Minibinder variants against a four-helix bundle copper-binding protein

The target is a four-helix bundle copper-binding protein from Chitinophagaceae, or possibly one domain of it. The site is a helical surface where aromatic and aliphatic side chains lie among polar and charged ones.

Target sequence: MITVTSHQTQACFEAWINCENLLVNLAEVKNTFSRKFSKIIDECAMICMGTFHAIKSYSPNISNLALLCVGICEECAELCEEQEEERFRECARICRDCSQKISELAYSSNS

The binder has 64 residues, with an N-terminal loop leading into two helices.

Starting sequence: MEKDRGGRTVEYVEKVARAVDERFDRLIEEARGRDPVRYETLKAQQAYAREAFRFALEILREEQ

Co-folded model of the target and the binder:
């Protein structure tokens, strides 16, 4: 039986919205730096959004989406941590927090 | 015990939702007539994002 806490739901919401906001700002940069970066941030936003939606809709896919969400949040955080700007470092912190908080959802289904 | 959370008001999330929707509009137009699979995929993703924002806004409106 999987129980989702409000802190887990909030973490997915925060990561999703932060990544979406970052993507809007990156659209002003049209060169090579932003292409790889925006792809990973876009994937993170989509998977966090999907996990949030699955939680709110009581989807049977919560554990599977949480597993993907942990992975992409960590990858997004790694890329963001390579940047010096505070907005990317903040994004990294939000994604790491999300990964940490939702990891229990991913593991509760491995029995 | 709900407290102030700067940057997560209904107005803020509505602004993000509009920006996301506009970004999908641009990507969809870029794919139109060039890449039919990507075009249809983007349209489906946009529709899904709209629903996710509806969930988020319902929650915030109940809190605010």
């Amino acid at each position: 039986m999987i129980t989702v806490t409000s802190h887990q739901t909030q973490a997915c919401f925060e990561a999703w919205i932060n990544c979406e906001n970052l993507l809007v700002n990156l659209a002003e940069v049209k060169n090579t730096f932003s292409r790889k970066f925006s792809k990973i941030i876009d994937e993170c936003a989509m998977i966090c959004m999907g996990t949030f939606h699955a939680i709110k809709s009581y989807s049977p896919n919560i554990s599977n989406l949480a597993l993907l969400c942990v992975g992409i949040c960590e990858e997004c955080a790694e890329l963001c941590e390579e940047q010096e700007e505070e907005r990317f470092r903040e994004c990294a912190r939000i994604c790491r927090d999300c990964s940490q908080k939702i990891s229990e959802l991913a593991y509760s289904s491995n029995s | 015990m709900e407290k102030d959370r700067g940057g997560r008001t209904v107005e803020y999330v509505e602004k993000v939702a509009r920006a996301v929707d506009e970004r999908f509009d641009r990507l969809i137009e870029e794919a139109r007539g060039r890449d039919p699979v990507r075009y249809e995929t983007l349209k489906a993703q946009q529709a899904y994002a709209r629903e996710a924002f509806r969930f988020a806004l319902e929650i915030l409106r109940e809190e605010q």

Every structure and binding outcome here is predicted rather than measured. Each design is made from the best so far, the incumbent, and compared with it. The first incumbent is the starting sequence, which cannot be placed on the target with confidence.

The first design changes A to Q at position 52 and A to L at position 56, in helix 2, where neither alanine has assignable contacts. Judged against the incumbent, the pair confers diminished predicted binding. The placement stays uncertain, so there is no structural explanation.

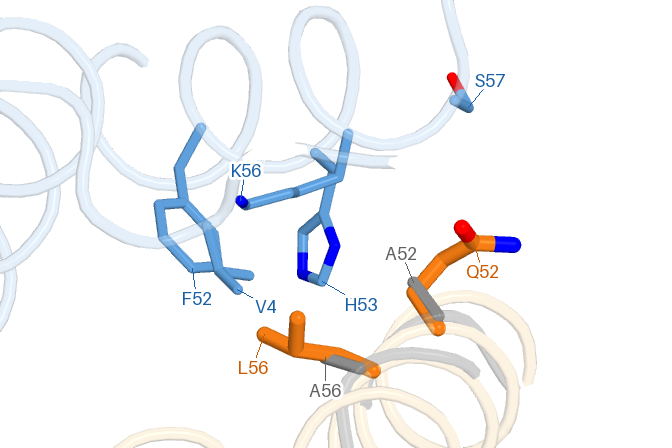
A to Q at 52 and A to L at 56, overlaid on the new pose, with old side chains gray, new ones orange and target residues including F52, H53 and K56 blue. Here and below, any dashes link polar atoms that lie close in one sampled model; some don't hold up in repeat predictions, and the text doesn't count them.

Next comes R to S at position 23, in helix 1, again without known contacts. It renders the binder less potent in the prediction, and no reliable pose emerges to show why.

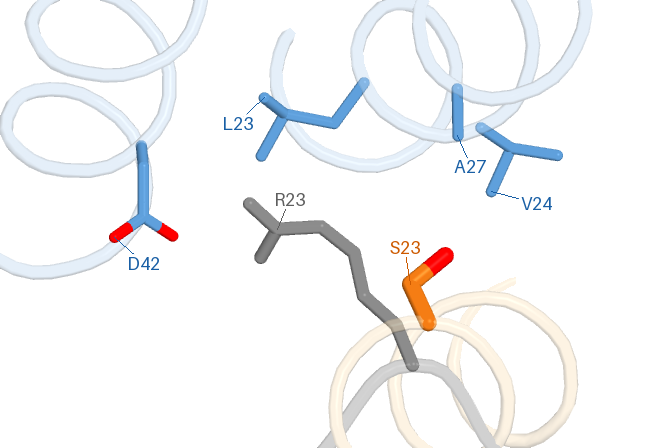
R to S at 23, with target L23, V24, A27 and D42.

Q to W at position 45 and A to N at position 56 alter helix 2, whose partners are still undefined. Per the model, they probably lower affinity. This complex is also too uncertain to interpret.

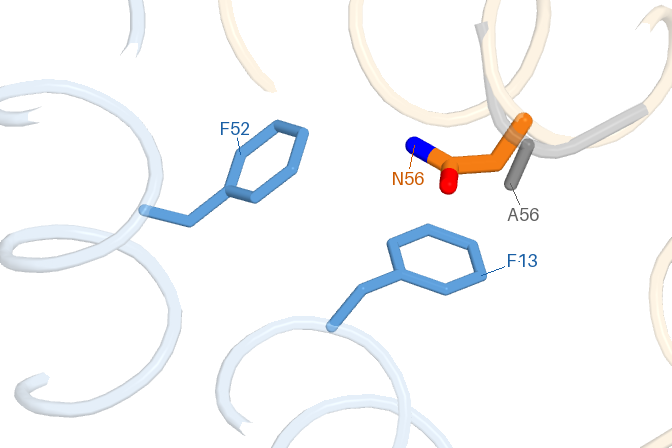
A to N at 56, overlaid on the new pose, with target F13 and F52.

A to E at position 56 replaces the same alanine on its own. It confers greatly improved predicted binding, and this design becomes the incumbent. The binder now has a defined pose, with E56 hydrogen bonding to target Q10 and lying against target F13. Plausibly the carboxylate sets the register while the methylenes cover the ring.

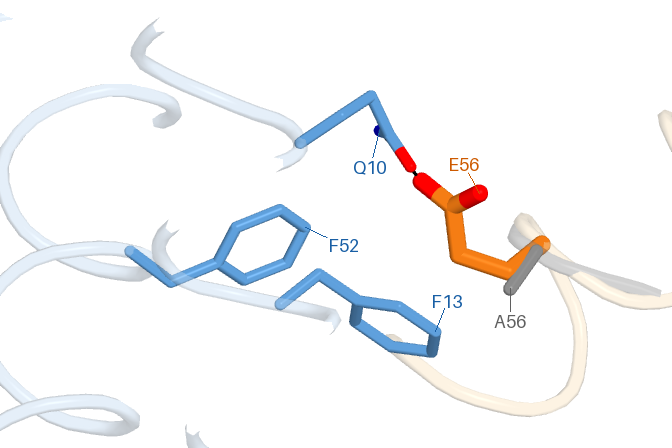
A to E at 56, overlaid on the new pose, with target Q10, F13 and F52.

The next design combines R to L at position 5, A to V at position 52 and E to A at position 56. On the target, the loop arginine rests against Q10, the alanine against W16, and the glutamate against Q10 and F13. The substitutions render the binder more potent in the model, and all three are kept.

The pose shifts. L5 meets target F13 and F52, V52 nestles among target W16, M49, F52 and H53, and A56 touches target F52. Binder D4 gains a salt bridge to target K56, and binder Y12 a hydrogen bond to target N21. Better burial of the aromatic patch may outweigh the lost bonds to target Q10, though no one substitution can be credited.

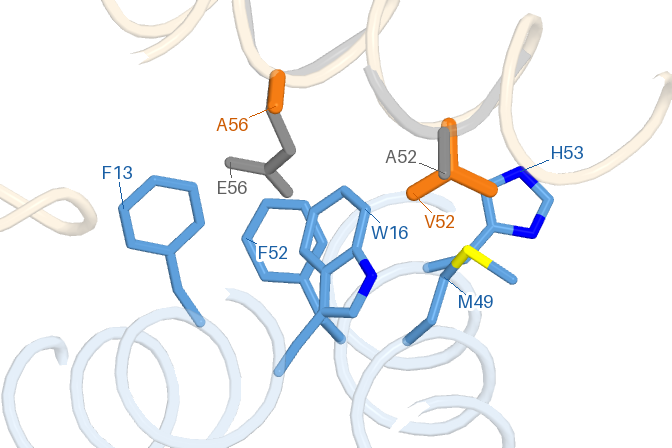
A to V at 52 and E to A at 56, overlaid on the new pose, with target F13, W16, M49, F52 and H53.

L to A at position 5 comes with Y to F at position 12 and F to W at position 55. The leucine covers target F13 and F52, the helix 1 tyrosine contacts target I17 and N21, and the helix 2 phenylalanine lies on target H53 and K56. Modelled affinity falls. A5 only grazes target E14, F12 cannot hydrogen bond to target N21, and W55 extends to target S57. Binder D4 also lets go of target S6, T9 and K56. Any of these changes could be responsible.

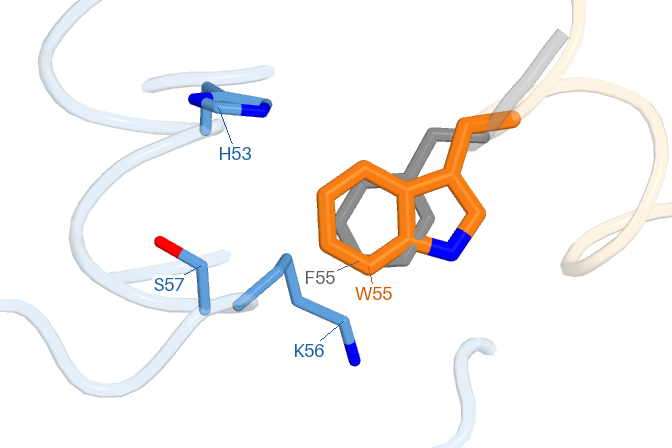
F to W at 55, with target H53, K56 and S57.

In the loop, L to Q at position 5 and R to W at position 8 replace that leucine and an arginine that lies on target F13 and pairs with target E14. Against the incumbent, they confer diminished predicted binding. W8 spreads over target F13, E14 and I17, but Q5 finds no stable partner and binder D4 disengages. The indole apparently cannot make up for the lost leucine packing and salt bridges.

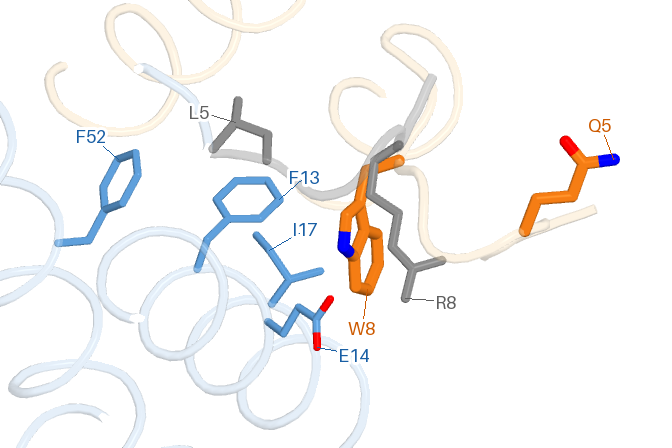
R to W at 8 and L to Q at 5, with target F13, E14, I17 and F52.

V to T at position 20 alters a helix 1 residue that leans on target E20. It leaves predicted potency about the same, so the incumbent stands. T20 only brushes target E20 and V24, and binder Y12 loses its contacts while others form elsewhere. This position seems to tolerate a hydroxyl in place of a methyl.

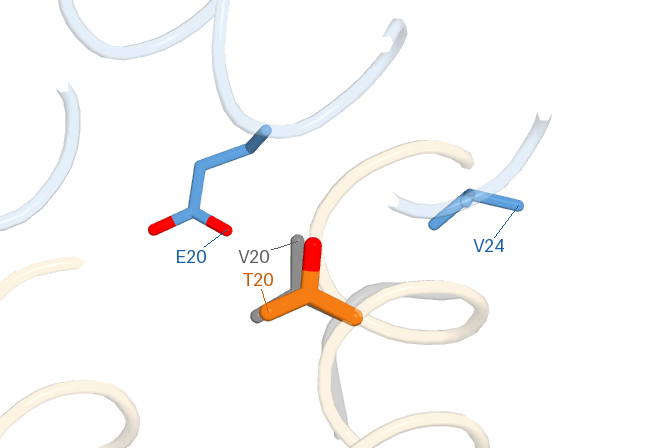
V to T at 20, with target E20 and V24.

E to A at position 2 and G to Y at position 6 change loop residues that skim target S6 and Q10, respectively. Per the model, they probably lower affinity sharply. A2 makes no lasting contact, and although Y6 lies across target T9, Q10 and F13, binder D4 loses its hold. Replacing a flexible glycine with a ring may reshape the loop, but the two substitutions are not separated.

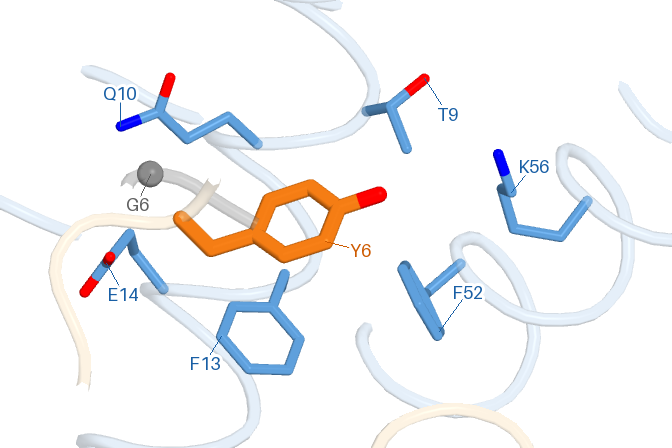
G to Y at 6, with target residues including T9, Q10 and F13.

R to K at position 8 is paired with F to Y at position 53. The arginine engages target F13 and E14, and the helix 2 phenylalanine sits on target W16 and I17. The pair confers weaker computed binding. Both new residues keep those partners, salt bridge included, so the contacts do not explain the loss. Partial burial of the new hydroxyl is one possibility.

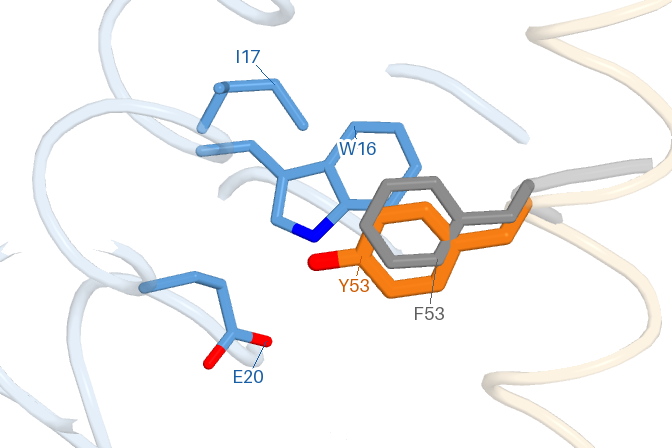
F to Y at 53, with target W16, I17 and E20.

L to G at position 5 removes the side chain covering target F13 and F52, with no other change. The binder is predicted to be less potent. Glycine makes no persistent contact, and binder D4 again leaves target S6, T9 and K56. I infer that the leucine both buries aromatic surface and holds its neighbour in place.

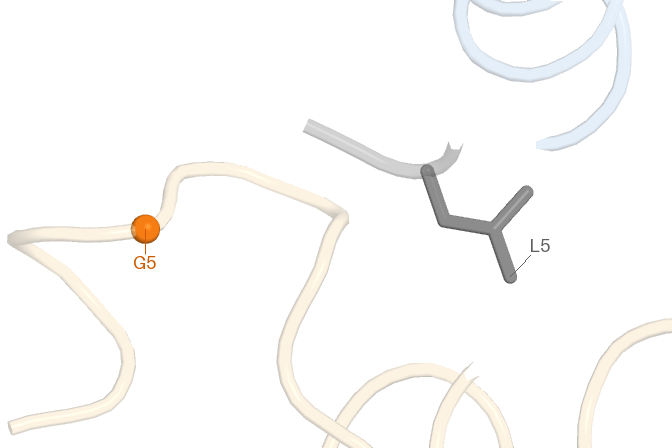
L to G at 5, overlaid on the new pose, with no target residue near enough to draw.

Along helix 2, the next design has Q to H at position 45, V to A at position 52 and A to V at position 56. The glutamine touches target M46, the valine target W16, M49, F52 and H53, and the alanine target F52. Modelled affinity drops steeply. H45 keeps its partner and V56 adds target F13 and W16, but A52 no longer reaches target F52 or H53. An underfilled hollow at binder position 52 is a likely contributor, though the other substitutions may also cost something.

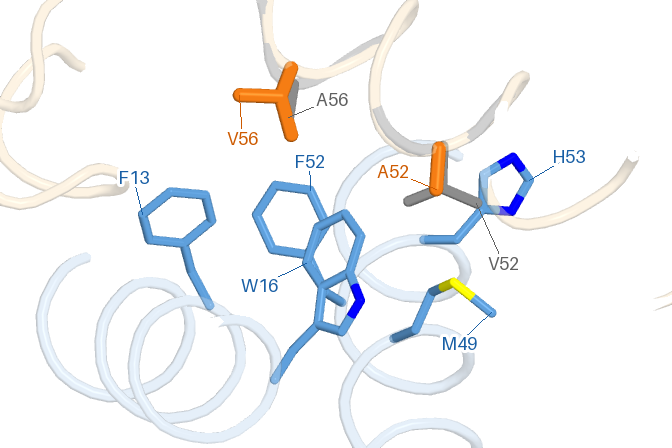
V to A at 52 and A to V at 56, with target F13, W16, M49, F52 and H53.

L to P at position 5 again replaces the leucine on target F13 and F52. Judged against the incumbent, it confers diminished predicted binding. The pose moves, the proline has no steady partner, and binder D4 detaches. Being nonpolar seems insufficient here without leucine's reach, and proline also constrains the backbone.

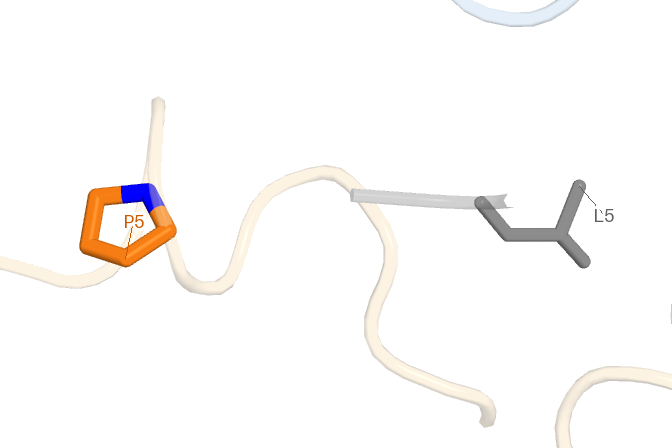
L to P at 5, overlaid on the new pose, with no target residue within drawing range.

Y to F at position 12, Y to T at position 48 and F to L at position 53 change three aromatics. Binder Y12 contacts target I17 and N21, Y48 lies on target M49 and H53 and hydrogen bonds to the histidine, and F53 covers target W16 and I17. The set renders the binder far less potent in the prediction. No dependable pose remains, so blaming the lost helix 2 rings is only a guess.

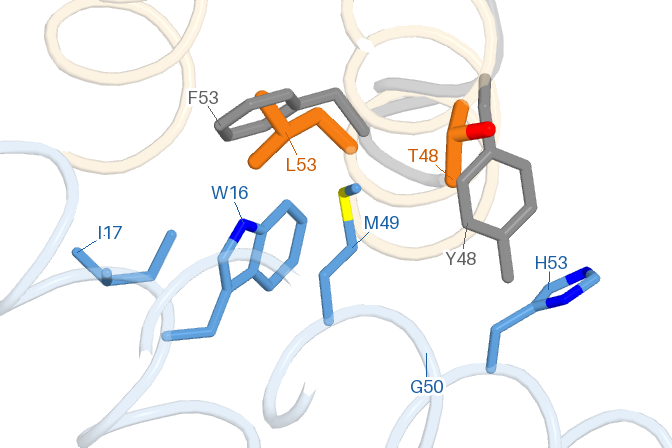
Y to T at 48 and F to L at 53, laid onto the earlier pose, with target W16, I17, M49, G50 and H53.

Another design takes A to Y at position 19, Y to I at position 48 and F to L at position 55. The helix 1 alanine faces target V24, the tyrosine target M49 and H53, and the phenylalanine target H53 and K56. Per the model, affinity probably falls a long way, and the placement again becomes uncertain. Loss of binder Y48 is shared with the previous design, which is suggestive, but crowding at position 19 could also matter.

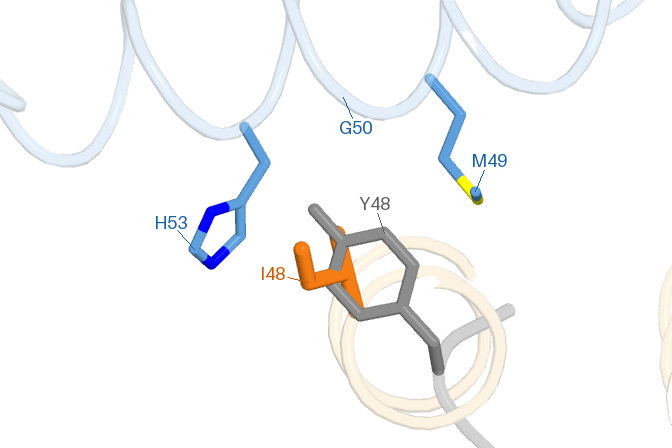
Y to I at 48, with target M49, G50 and H53.

R to Y at position 8 now accompanies F to L at position 55, replacing the arginine on target F13 and E14 and the ring on target H53 and K56. The pair confers improved predicted binding and is carried forward. Y8 lies against target F13 and E14 without a salt bridge, L55 only grazes the old ring's partners, and binder V13 and A56 close onto target F13. Fuller enclosure of that phenylalanine may explain the gain, though neither substitution is tested alone.

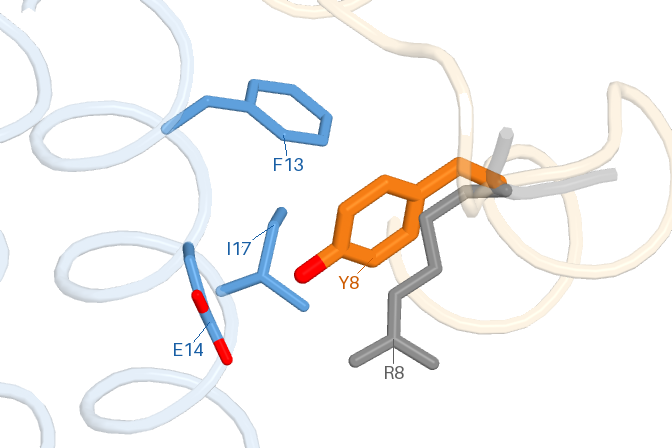
R to Y at 8, with target F13, E14 and I17.

D to Y at position 4 replaces the loop aspartate that hydrogen bonds to target S6, rests on target T9 and pairs with target K56. It renders the binder less potent in the model. Y4 merely brushes target Q10, and binder V13 leaves target F13. A bulky neutral ring presumably cannot stand in for a short carboxylate here.

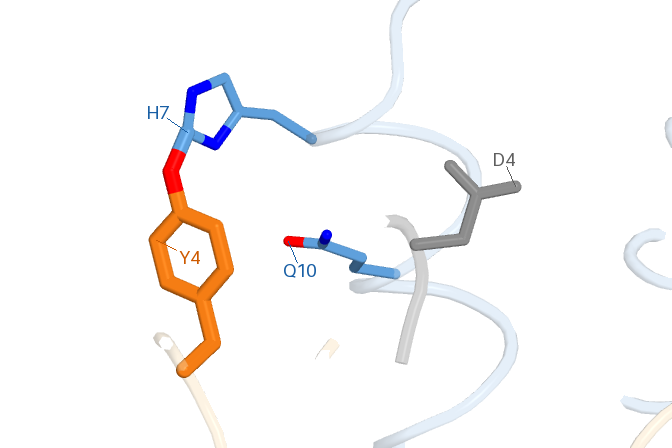
D to Y at 4, overlaid on the new pose, with target H7 and Q10.

D to S at position 4, Y to Q at position 48 and F to R at position 53 replace that aspartate, the tyrosine on target M49 and H53, and the phenylalanine on target W16 and I17. Computed affinity falls greatly. S4 only skims target S6 and Q10. Q48 still touches target M49 and hydrogen bonds to target H53 but no longer packs against it, while R53 has no stable partner. Lost aromatic packing and the lost salt bridge may both contribute.

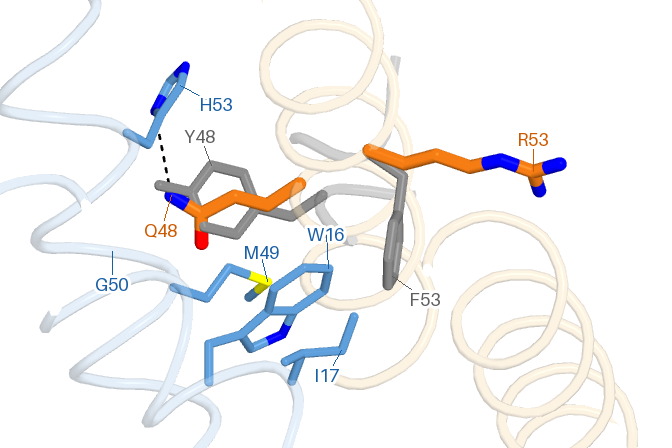
Y to Q at 48 and F to R at 53, with target W16, I17, M49, G50 and H53.

The best design overall differs from the start by L5, Y8, V52 and L55. It is predicted to bind far better, with a confidently modelled interface.

Final sequence: MEKDLGGYTVEYVEKVARAVDERFDRLIEEARGRDPVRYETLKAQQAYAREVFRLALEILREEQ

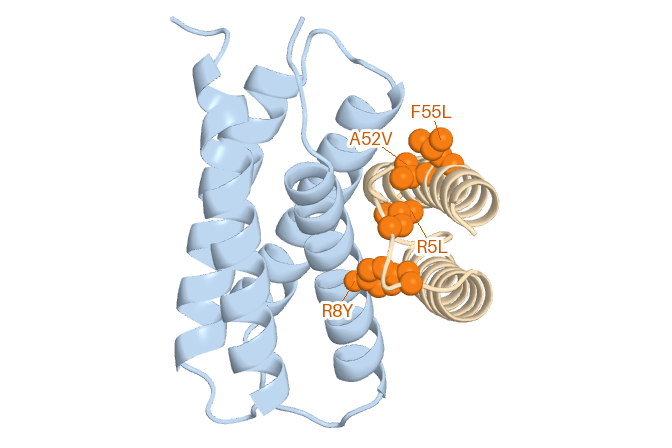
The final complex, with the target pale blue, the binder pale orange and side chains that differ from the start as orange spheres.

The predictions favor a binder that covers the target's aromatic patch with well-fitted hydrophobic side chains. The clearest case is leucine at binder position 5, over target F13 and F52, beside an aspartate at 4 that reaches target S6 and K56. Evidence from combined substitutions supports valine at 52 among target W16, M49, F52 and H53, tyrosine at 48 against target H53, phenylalanine at 53 on target W16 and I17, and tyrosine at 8 together with leucine at 55. Alanine suffices at 56 in this pose, although glutamate is favored in the starting background. Polar links from binder Y12 to target N21 and from binder R23 to target D42 round out the interface.

The predictions disfavor short or polar residues at binder position 5 and tyrosine at 4. With less certainty about individual causes, they also argue against bulk at 6, shrinking 52, removing the ring at 48, and adding polarity or charge at 53.